Side-chain swaps in a minibinder against a fungal Nudix hydrolase domain

The target was a Nudix hydrolase domain-containing protein from the Agaricineae, a group of mushroom-forming fungi. Its site was rich in acidic residues and drew on helices, strands and loops, with exposed backbone and some nonpolar side chains among the charges.

Target sequence: MSTSPLSGLSIDDSAQRFNGPLQDLQDRYPGKRLVVGVAIIRNALAEEGSPKKKLLILQRAETEDVYPLMYEIPGGGCEPEDSSLIATVIRETAEETGLKVHRITGIFPGFEYETSKSKAIQFNFMAEVETGTDVQLNPCEHCAFAWIDVSDDLSGYPMTANMLQVVKDALAAITESSP

The starting design was a 66-residue minibinder that met the site with its strands and a mostly basic C-terminal tail.

Starting sequence: MSASEEARAKFRELIAKGLDYKVRELPSGTLVVKIYDPDDNRVYLFQFFPDGTVKMPYRRKKRRRD

In silico complex, binder last:
Amino acid sequence: MSTSPLSGLSIDDSAQRFNGPLQDLQDRYPGKRLVVGVAIIRNALAEEGSPKKKLLILQRAETEDVYPLMYEIPGGGCEPEDSSLIATVIRETAEETGLKVHRITGIFPGFEYETSKSKAIQFNFMAEVETGTDVQLNPCEHCAFAWIDVSDDLSGYPMTANMLQVVKDALAAITESSP
Amino acid sequence: MSASEEARAKFRELIAKGLDYKVRELPSGTLVVKIYDPDDNRVYLFQFFPDGTVKMPYRRKKRRRD
Repeated sequence: MSTSPLSGLSIDDSAQRFNGPLQDLQDRYPGKRLVVGVAIIRNALAEEGSPKKKLLILQRAETEDVYPLMYEIPGGGCEPEDSSLIATVIRETAEETGLKVHRITGIFPGFEYETSKSKAIQFNFMAEVETGTDVQLNPCEHCAFAWIDVSDDLSGYPMTANMLQVVKDALAAITESSP
Repeated sequence: MSASEEARAKFRELIAKGLDYKVRELPSGTLVVKIYDPDDNRVYLFQFFPDGTVKMPYRRKKRRRD
């Protein structure tokens, strides 16, 4: 079997195991919903002109029943139609931000959690997107967004404890990859 | 037809189908009515604003993190 239906997508070796059939991954986590978090990174210029990486965070809509107005990275649950968890990453990014992933650059620590309905495991991915496209949100889900970096004060972005740790980990990862 | 007139018409259509709905009032006074329609696999989020305007953003039904 030769080609991904997502031709042109570059996937780091660390994430390749998530590009296999979704059912194979599901079998490794019986009874748990598979969920993704997507740390979307873009290159920017700092005020002094040096290259700088920024992370996308989204603010949950006021109309959300759970955690209204809190910030998060893009993400969501896998669907039966997703060929792999990488496909879930691509689909959720497009649905929530309008952006097109062209590189999966890595993974970073996820977590398991439980809701009143189910047990879940979140897998986190670092991703880069095609340039030239602006963020476009669905107001049913998110009402604002921000591109942040390590110099930003996170106290201005309310988050759950798990999501705060996810964002800190993502920011640490992009700082380590800077020149 | 105005966007508010379209939204009210859609709301009446969904209510006439007998679909379940949830109502929530925001601090601004806006009423939010969430309705899932299995016919088009959409979750409608009707917003009735205090000034009388109505909006109906929607998304496909999907598996949520929360």

The structures and binding effects reported here all came from prediction rather than measurement. Each step made one or more swaps in the parent sequence, meaning the best design up to that point, and was compared with it. Swaps always refer to binder residues.

Step 1. K34A/R60L removed two positive charges. Binder K34, on strand 2, had formed a salt bridge with target D65, while binder R60, on strand 4, had paired with target E79 and E95 near the like charge of target R91. In silico, the variant's affinity declined sharply relative to the parent sequence, and the swaps were dropped. The variant could not be placed on the target with confidence. Neither alanine nor leucine can pair with a carboxylate, so lost charge pairing was a likely cause, though the two effects could not be separated.

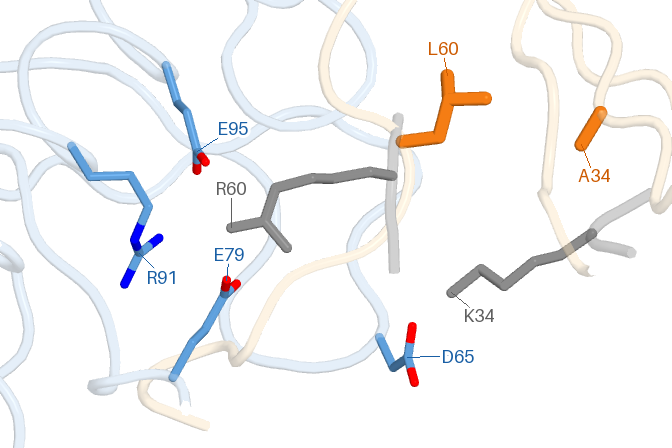
R60L and K34A near target D65, E79, R91 and E95, with old side chains in gray, new ones in orange and target residues in blue. Throughout, dashed lines are the polar contacts of just the one model drawn; the description keeps to bonds found in a majority of the models.

Step 2. Y58H changed a strand 4 residue whose backbone had hydrogen-bonded to target N138. Predicted engagement of the target waned greatly, and the parent sequence stood. No reliable bound structure emerged. The old contact did not explain the loss, since histidine has the same backbone. The tyrosine ring may have helped hold the strand in position.

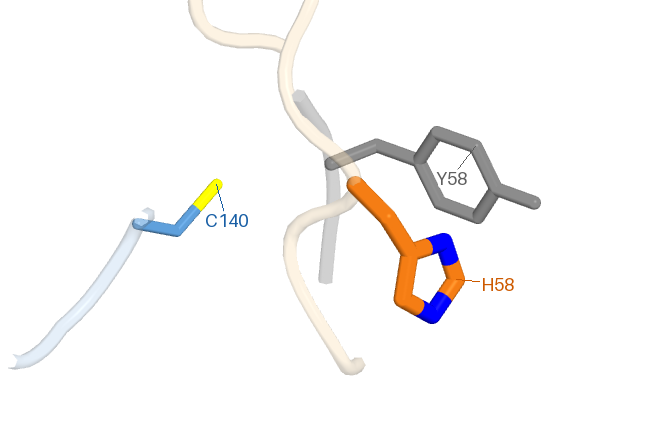
Y58H shown with target C140.

Step 3. R24W/Q47F/Y58F placed aromatic side chains on strands 1, 3 and 4. Binder R24 had hydrogen-bonded to the backbone of target E62, T63 and E64, binder Q47 had only grazed target T63, and binder Y58 had made its backbone bond to target N138. The prediction flagged the variant as probably far looser than the parent sequence, and it was set aside. Its position on the target was uncertain. Each swap reduced hydrogen-bonding capacity, and bulky rings may have suited the polar target loop poorly, but no single swap could be blamed.

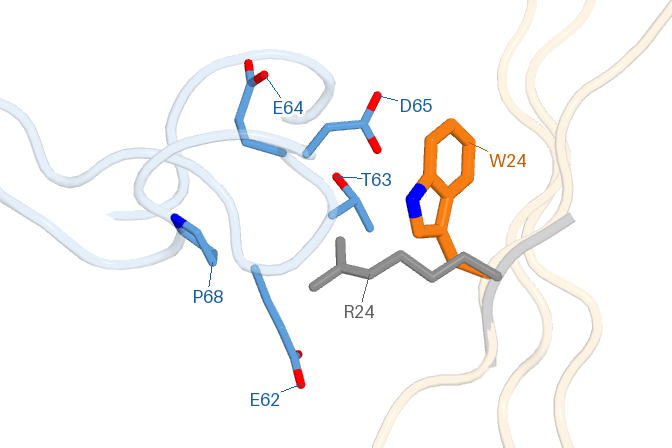
R24W laid onto the earlier design's pose, with target E62, T63, E64, D65 and P68.

Step 4. R60Y/R63I replaced two arginines. Binder R60 had bridged to target E79 and E95. Binder R63, in the tail, had lain against target G77, E79 and P80, with hydrogen bonds from its backbone to G77 and E79 and a salt bridge to E79. For this pair, computed binding was much lower, and neither swap was kept. There was no dependable model of the new contacts. Both replacements were neutral, which plausibly weakened attraction to the acidic patch around target E79.

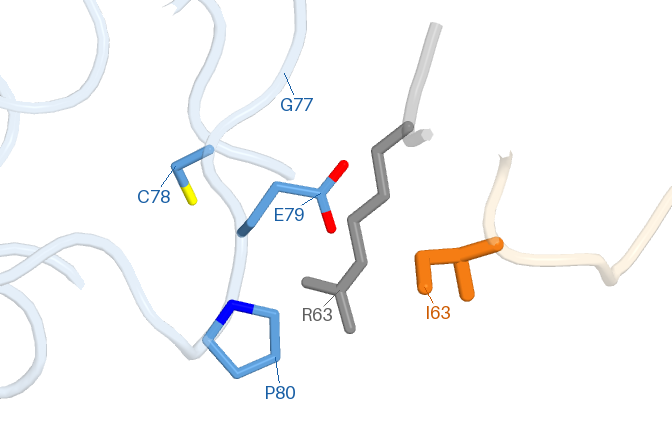
R63I laid onto the earlier design's pose, with target G77, C78, E79 and P80.

Step 5. L45F/R59N altered residues that had both rested on target C140. Binder L45, on strand 3, had also touched target T63, and binder R59, on strand 4, target E141. Modelled affinity fell steeply, leaving the parent sequence in place. The bound arrangement was unresolved. Phenylalanine may have crowded the space between the target loops, asparagine may have been too short to cover the same surface, or both.

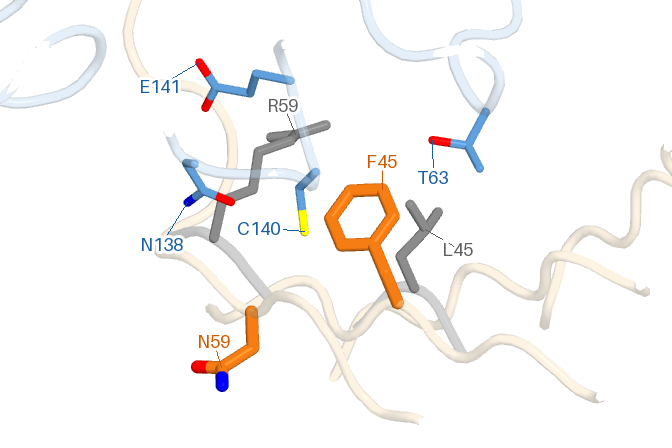
L45F and R59N laid onto the earlier design's pose, with target T63, N138, C140 and E141.

Step 6. R60E reversed the charge of the binder residue that had paired with target E79 and E95 beside target R91. Predicted engagement waned, and the arginine was retained. No trustworthy placement was found. A glutamate could in principle have paired with target R91, but the result suggested that the neighboring acids mattered more. This agreed with the losses in steps 1 and 4, where the same positive charge had been removed alongside other swaps.

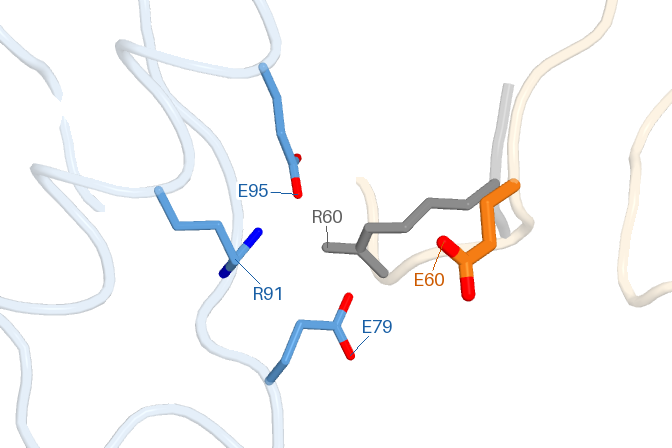
R60E shown with target E79, R91 and E95.

Step 7. R24I/K62Y/R63K changed strand 1 and the tail. Binder R24 had bonded to the backbone of target E62 through E64, binder K62 had formed salt bridges with target E92, E95, E96 and E141, and binder R63 had lain along target G77, E79 and P80. The variant was flagged in prediction as probably much looser than the parent sequence and was discarded. Its contacts could not be assigned with confidence. Removing a cation from the glutamate cluster was a plausible cause, though the other swaps could also have contributed.

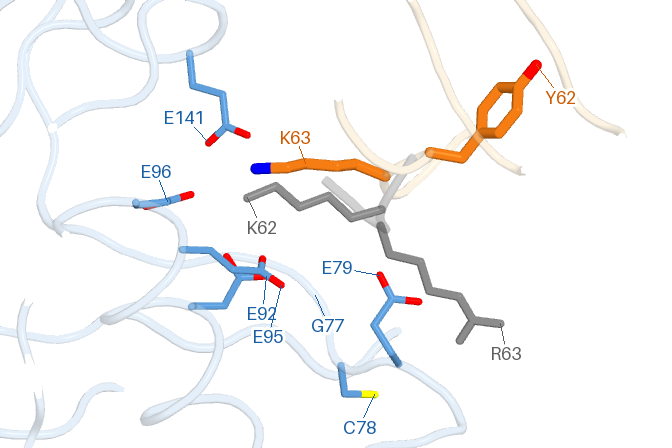
R63K and K62Y laid onto the earlier design's pose, with target G77, C78, E79, E92, E95, E96 and E141.

Step 8. R59Q shortened and neutralized the strand 4 side chain that had rested against target C140 and E141. Expected binding to the target was far lower, so the parent sequence was unchanged. No convincing complex was obtained. This single swap showed that position 59 was sensitive in its own right. Although the arginine had made no salt bridge, its reach or its general attraction to an acidic surface may have mattered, which would also fit the asparagine in step 5.

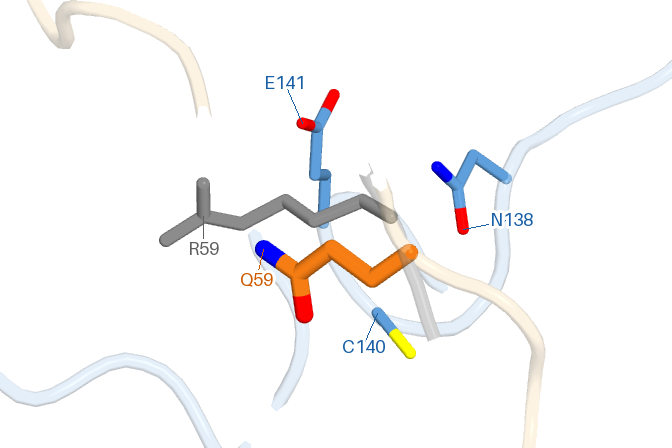
R59Q shown with target N138, C140 and E141.

Step 9. R24K/D66Y changed strand 1 and the last residue of the tail. Binder R24 had bonded to the backbone of target E62 through E64. Binder D66 had formed a salt bridge with target R60 and touched target V66, but sat near the like charge of target E64. In silico, affinity improved, and the variant became the parent sequence. Binder K24 kept the bond to the target E64 backbone, while binder Y66 nestled against target R60, V66, Y67 and Y113. Next to it, binder R65 gained hydrogen bonds to target Q122 and to the backbone of target V36 and P74. Aromatic packing and relief of charge repulsion probably outweighed the lost salt bridge, although neither swap was tested alone.

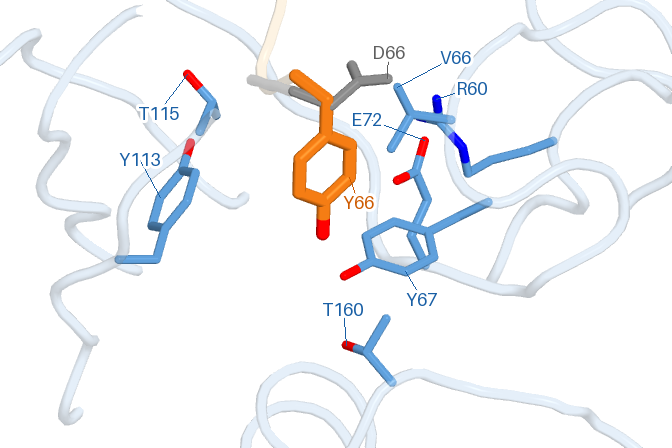
D66Y shown with target R60, V66, Y67, E72, Y113, T115 and T160.

Step 10. E6R reversed a charge on binder helix 1, where the glutamate had made no consistent contact with the target. Modelled engagement persisted essentially unchanged, and the swap was not carried forward. The arginine found no lasting partner either. Extra positive charge away from the interface appeared to offer little, even against an acidic site.

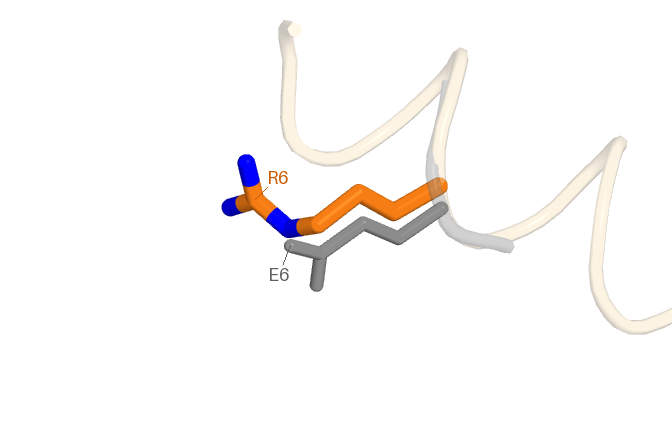
E6R, with no target residue close enough to be drawn.

Step 11. L45V trimmed the strand 3 side chain that had touched target T63 and C140. The prediction flagged it as probably tighter than the parent sequence, and it was adopted. Binder V45 kept both contacts, binder K34 gained a hydrogen bond to the target T63 backbone, and binder Q47 now rested against that threonine. Valine is compact and favors strands, so it may have let the sheet settle closer to the target loop. That reading also fitted the loss with the larger phenylalanine in step 5, though R59N had accompanied it.

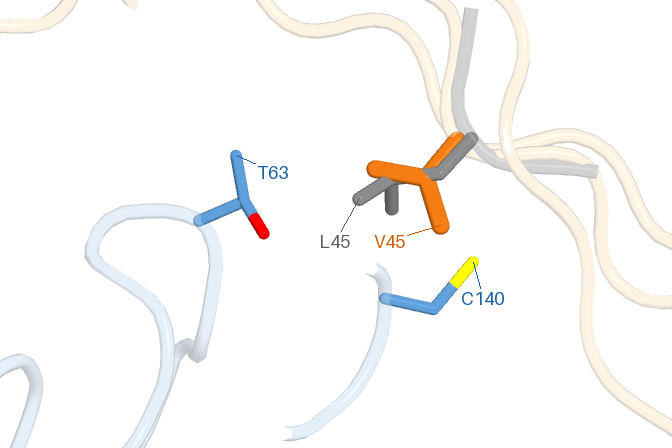
L45V shown with target T63 and C140.

Step 12. Y58H/K62R changed strand 4 and the tail. In the parent sequence, binder Y58 had bonded through its backbone to target N138, and binder K62 had paired with target E92, E95 and E141. For this variant, predicted binding was much lower, and it was rejected. Binder H58 lay against target P139 and C140, while binder R62 merely brushed target E79. The backbone bond to target N138 passed to binder R59, and contact with target C140 moved from binder P57 and R59 to H58 and R60. Binder V45 also lost target T63, while binder K22 gained a salt bridge to target D65. The pattern suggested that strand 4 had slipped by a residue, drawing position 62 away from the glutamates. Given step 2, Y58H was the likelier cause.

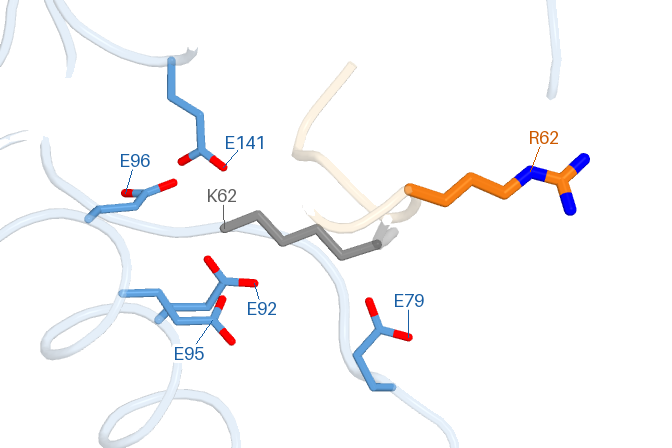
K62R shown with target E79, E92, E95, E96 and E141.

Step 13. I15L/K62R combined the same tail swap with one on helix 1. Binder I15 had had no regular target partner, and binder K62 had bridged to target E92, E95 and E141. Computed affinity was on par with the parent sequence, which was retained. Binder L15 stayed out of the interface. Binder R62 kept the lysine's salt bridges, added target E96 and pressed against target E95, but also approached the positive target R91. These effects may have cancelled. Arginine was apparently tolerated here, which pointed further toward Y58H as the problem in step 12.

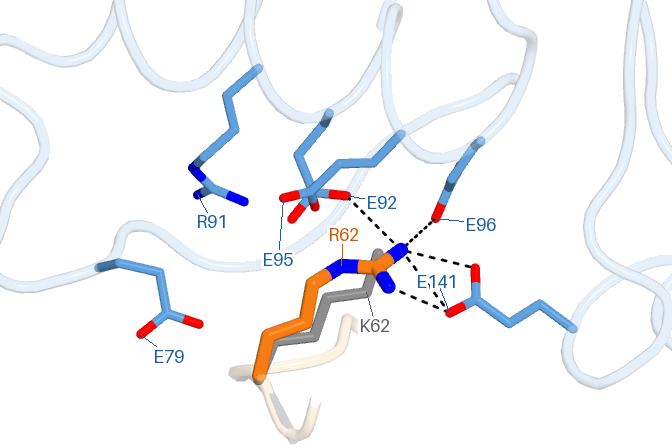
K62R shown with target E79, R91, E92, E95, E96 and E141.

Step 14. L26K/Y58A/K62E altered strand 1, strand 4 and the tail. Binder L26 had leaned on target E62, binder Y58 had made the backbone bond to target N138, and binder K62 had paired with target E92, E95 and E141. Predicted engagement fell away sharply, and none of the swaps was kept. The complex could not be modelled reliably. A carboxylate facing the glutamate cluster was probably repelled, and losing the tyrosine ring or the leucine contact may have added to the cost.

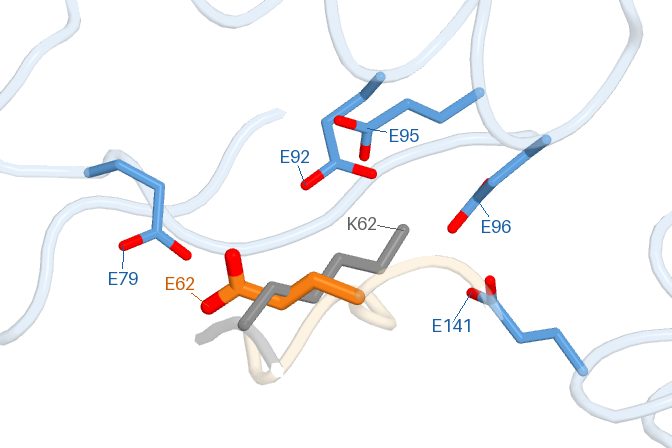
K62E laid onto the earlier design's pose, with target E79, E92, E95, E96 and E141.

Step 15. L26Y/D40T/R63F introduced two rings and removed a loop charge. Binder L26 had touched target E62, binder D40 had had no persistent contact, and binder R63 had run along target G77, E79 and P80, held by backbone hydrogen bonds. The variant was flagged computationally as probably far looser, so the parent sequence stood. No clear binding mode emerged. As in steps 4 and 7, replacing binder R63 coincided with a large loss, suggesting that arginine suited this acidic loop, but it was never swapped alone.

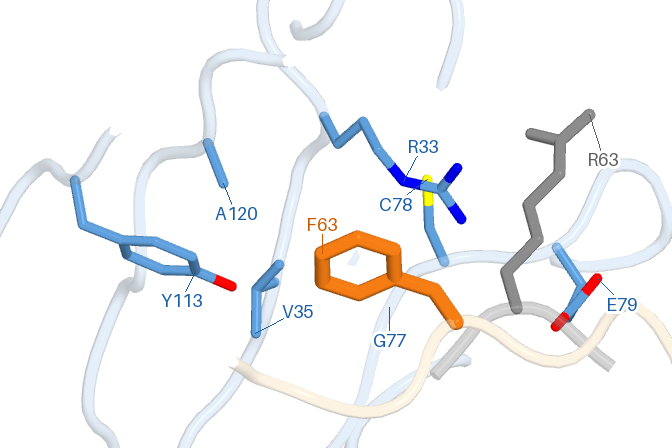
R63F shown with target R33, V35, G77, C78, E79, Y113 and A120.

Step 16. E25R/P57N/K62R changed strands 1 and 4 and the tail. Binder E25 had made no sustained contact, binder P57 had sat against target P139 and C140, and binder K62 had paired with target E92, E95 and E141. For this combination, modelled binding was higher, and it became the parent sequence. Binder R25 still had no steady partner, binder N57 touched target P139, and binder R62 engaged the glutamate cluster as in step 13. Elsewhere, binder K22 gained a salt bridge to target D65, and binder R64 and R65 settled against target E141 and Y113, respectively. Since K62R had brought no gain in step 13, the benefit may have come from the other swaps or from the combination. Replacing proline could have relaxed strand 4, and E25R could have improved long-range attraction.

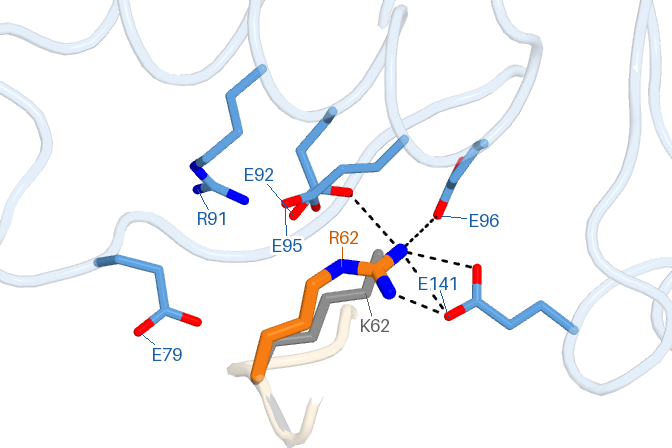
K62R among target E79, R91, E92, E95, E96 and E141.

Step 17. R62Y/Y66N changed two tail residues. Binder R62 had bridged to target E92, E95, E96 and E141, and binder Y66 had lain against target R60, V66, Y67 and Y113. In silico, affinity declined greatly relative to the parent sequence, and both swaps were dropped. The variant had no well-defined placement. It probably lost both charge pairing and aromatic packing, in unknown proportions.

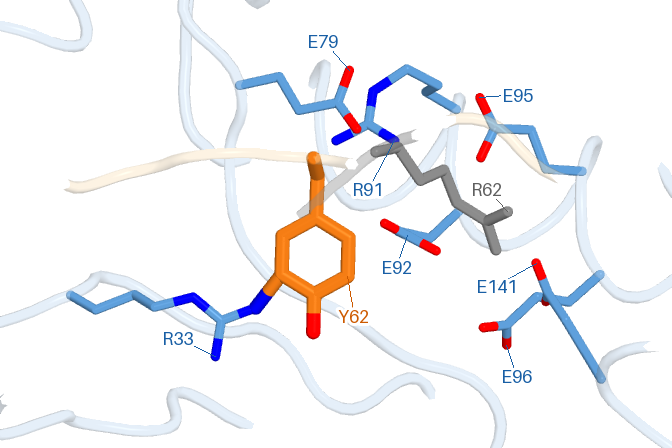
R62Y shown with target R33, E79, R91, E92, E95, E96 and E141.

The best design was the one from step 16. It carried R24K/E25R/L45V/P57N/K62R/D66Y, accumulated over steps 9, 11 and 16, and was predicted to bind far better than the start, with a confidently modelled interface.

Final sequence: MSASEEARAKFRELIAKGLDYKVKRLPSGTLVVKIYDPDDNRVYVFQFFPDGTVKMNYRRKRRRRY

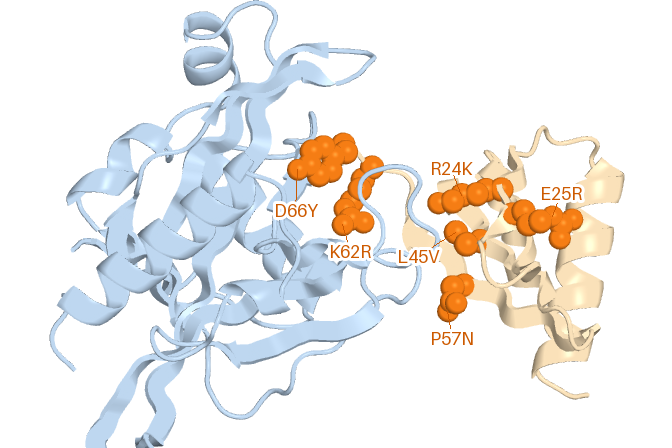
The whole final complex, with the target in pale blue, the binder in pale orange and side chains that differ from the start as orange spheres.

Overall, the predictions favored a binder that laid a basic tail along the target's acidic site. They preferred lysine or arginine at binder position 62, facing target E92, E95, E96 and E141, and arginine at binder positions 59, 60 and probably 63, near target E141, E95 and E79. Binder R64 paired with target E64, and binder R65 reached target E72, Q122 and nearby backbone, though neither was varied. The favored tail ended in a tyrosine against target V66, Y67 and Y113.

On the binder's strands, the predictions favored a compact valine at 45, between target T63 and C140, and tyrosine at 58. In the best design, binder lysines at 22, 24 and 34 met the target loop from T63 to D65. The clearest things to avoid were histidine at binder position 58, a shorter neutral side chain at 59 and an acid at 60. Combined swaps also argued against neutral or acidic residues at 62 and against new rings at 24, 26, 45, 47 or 63.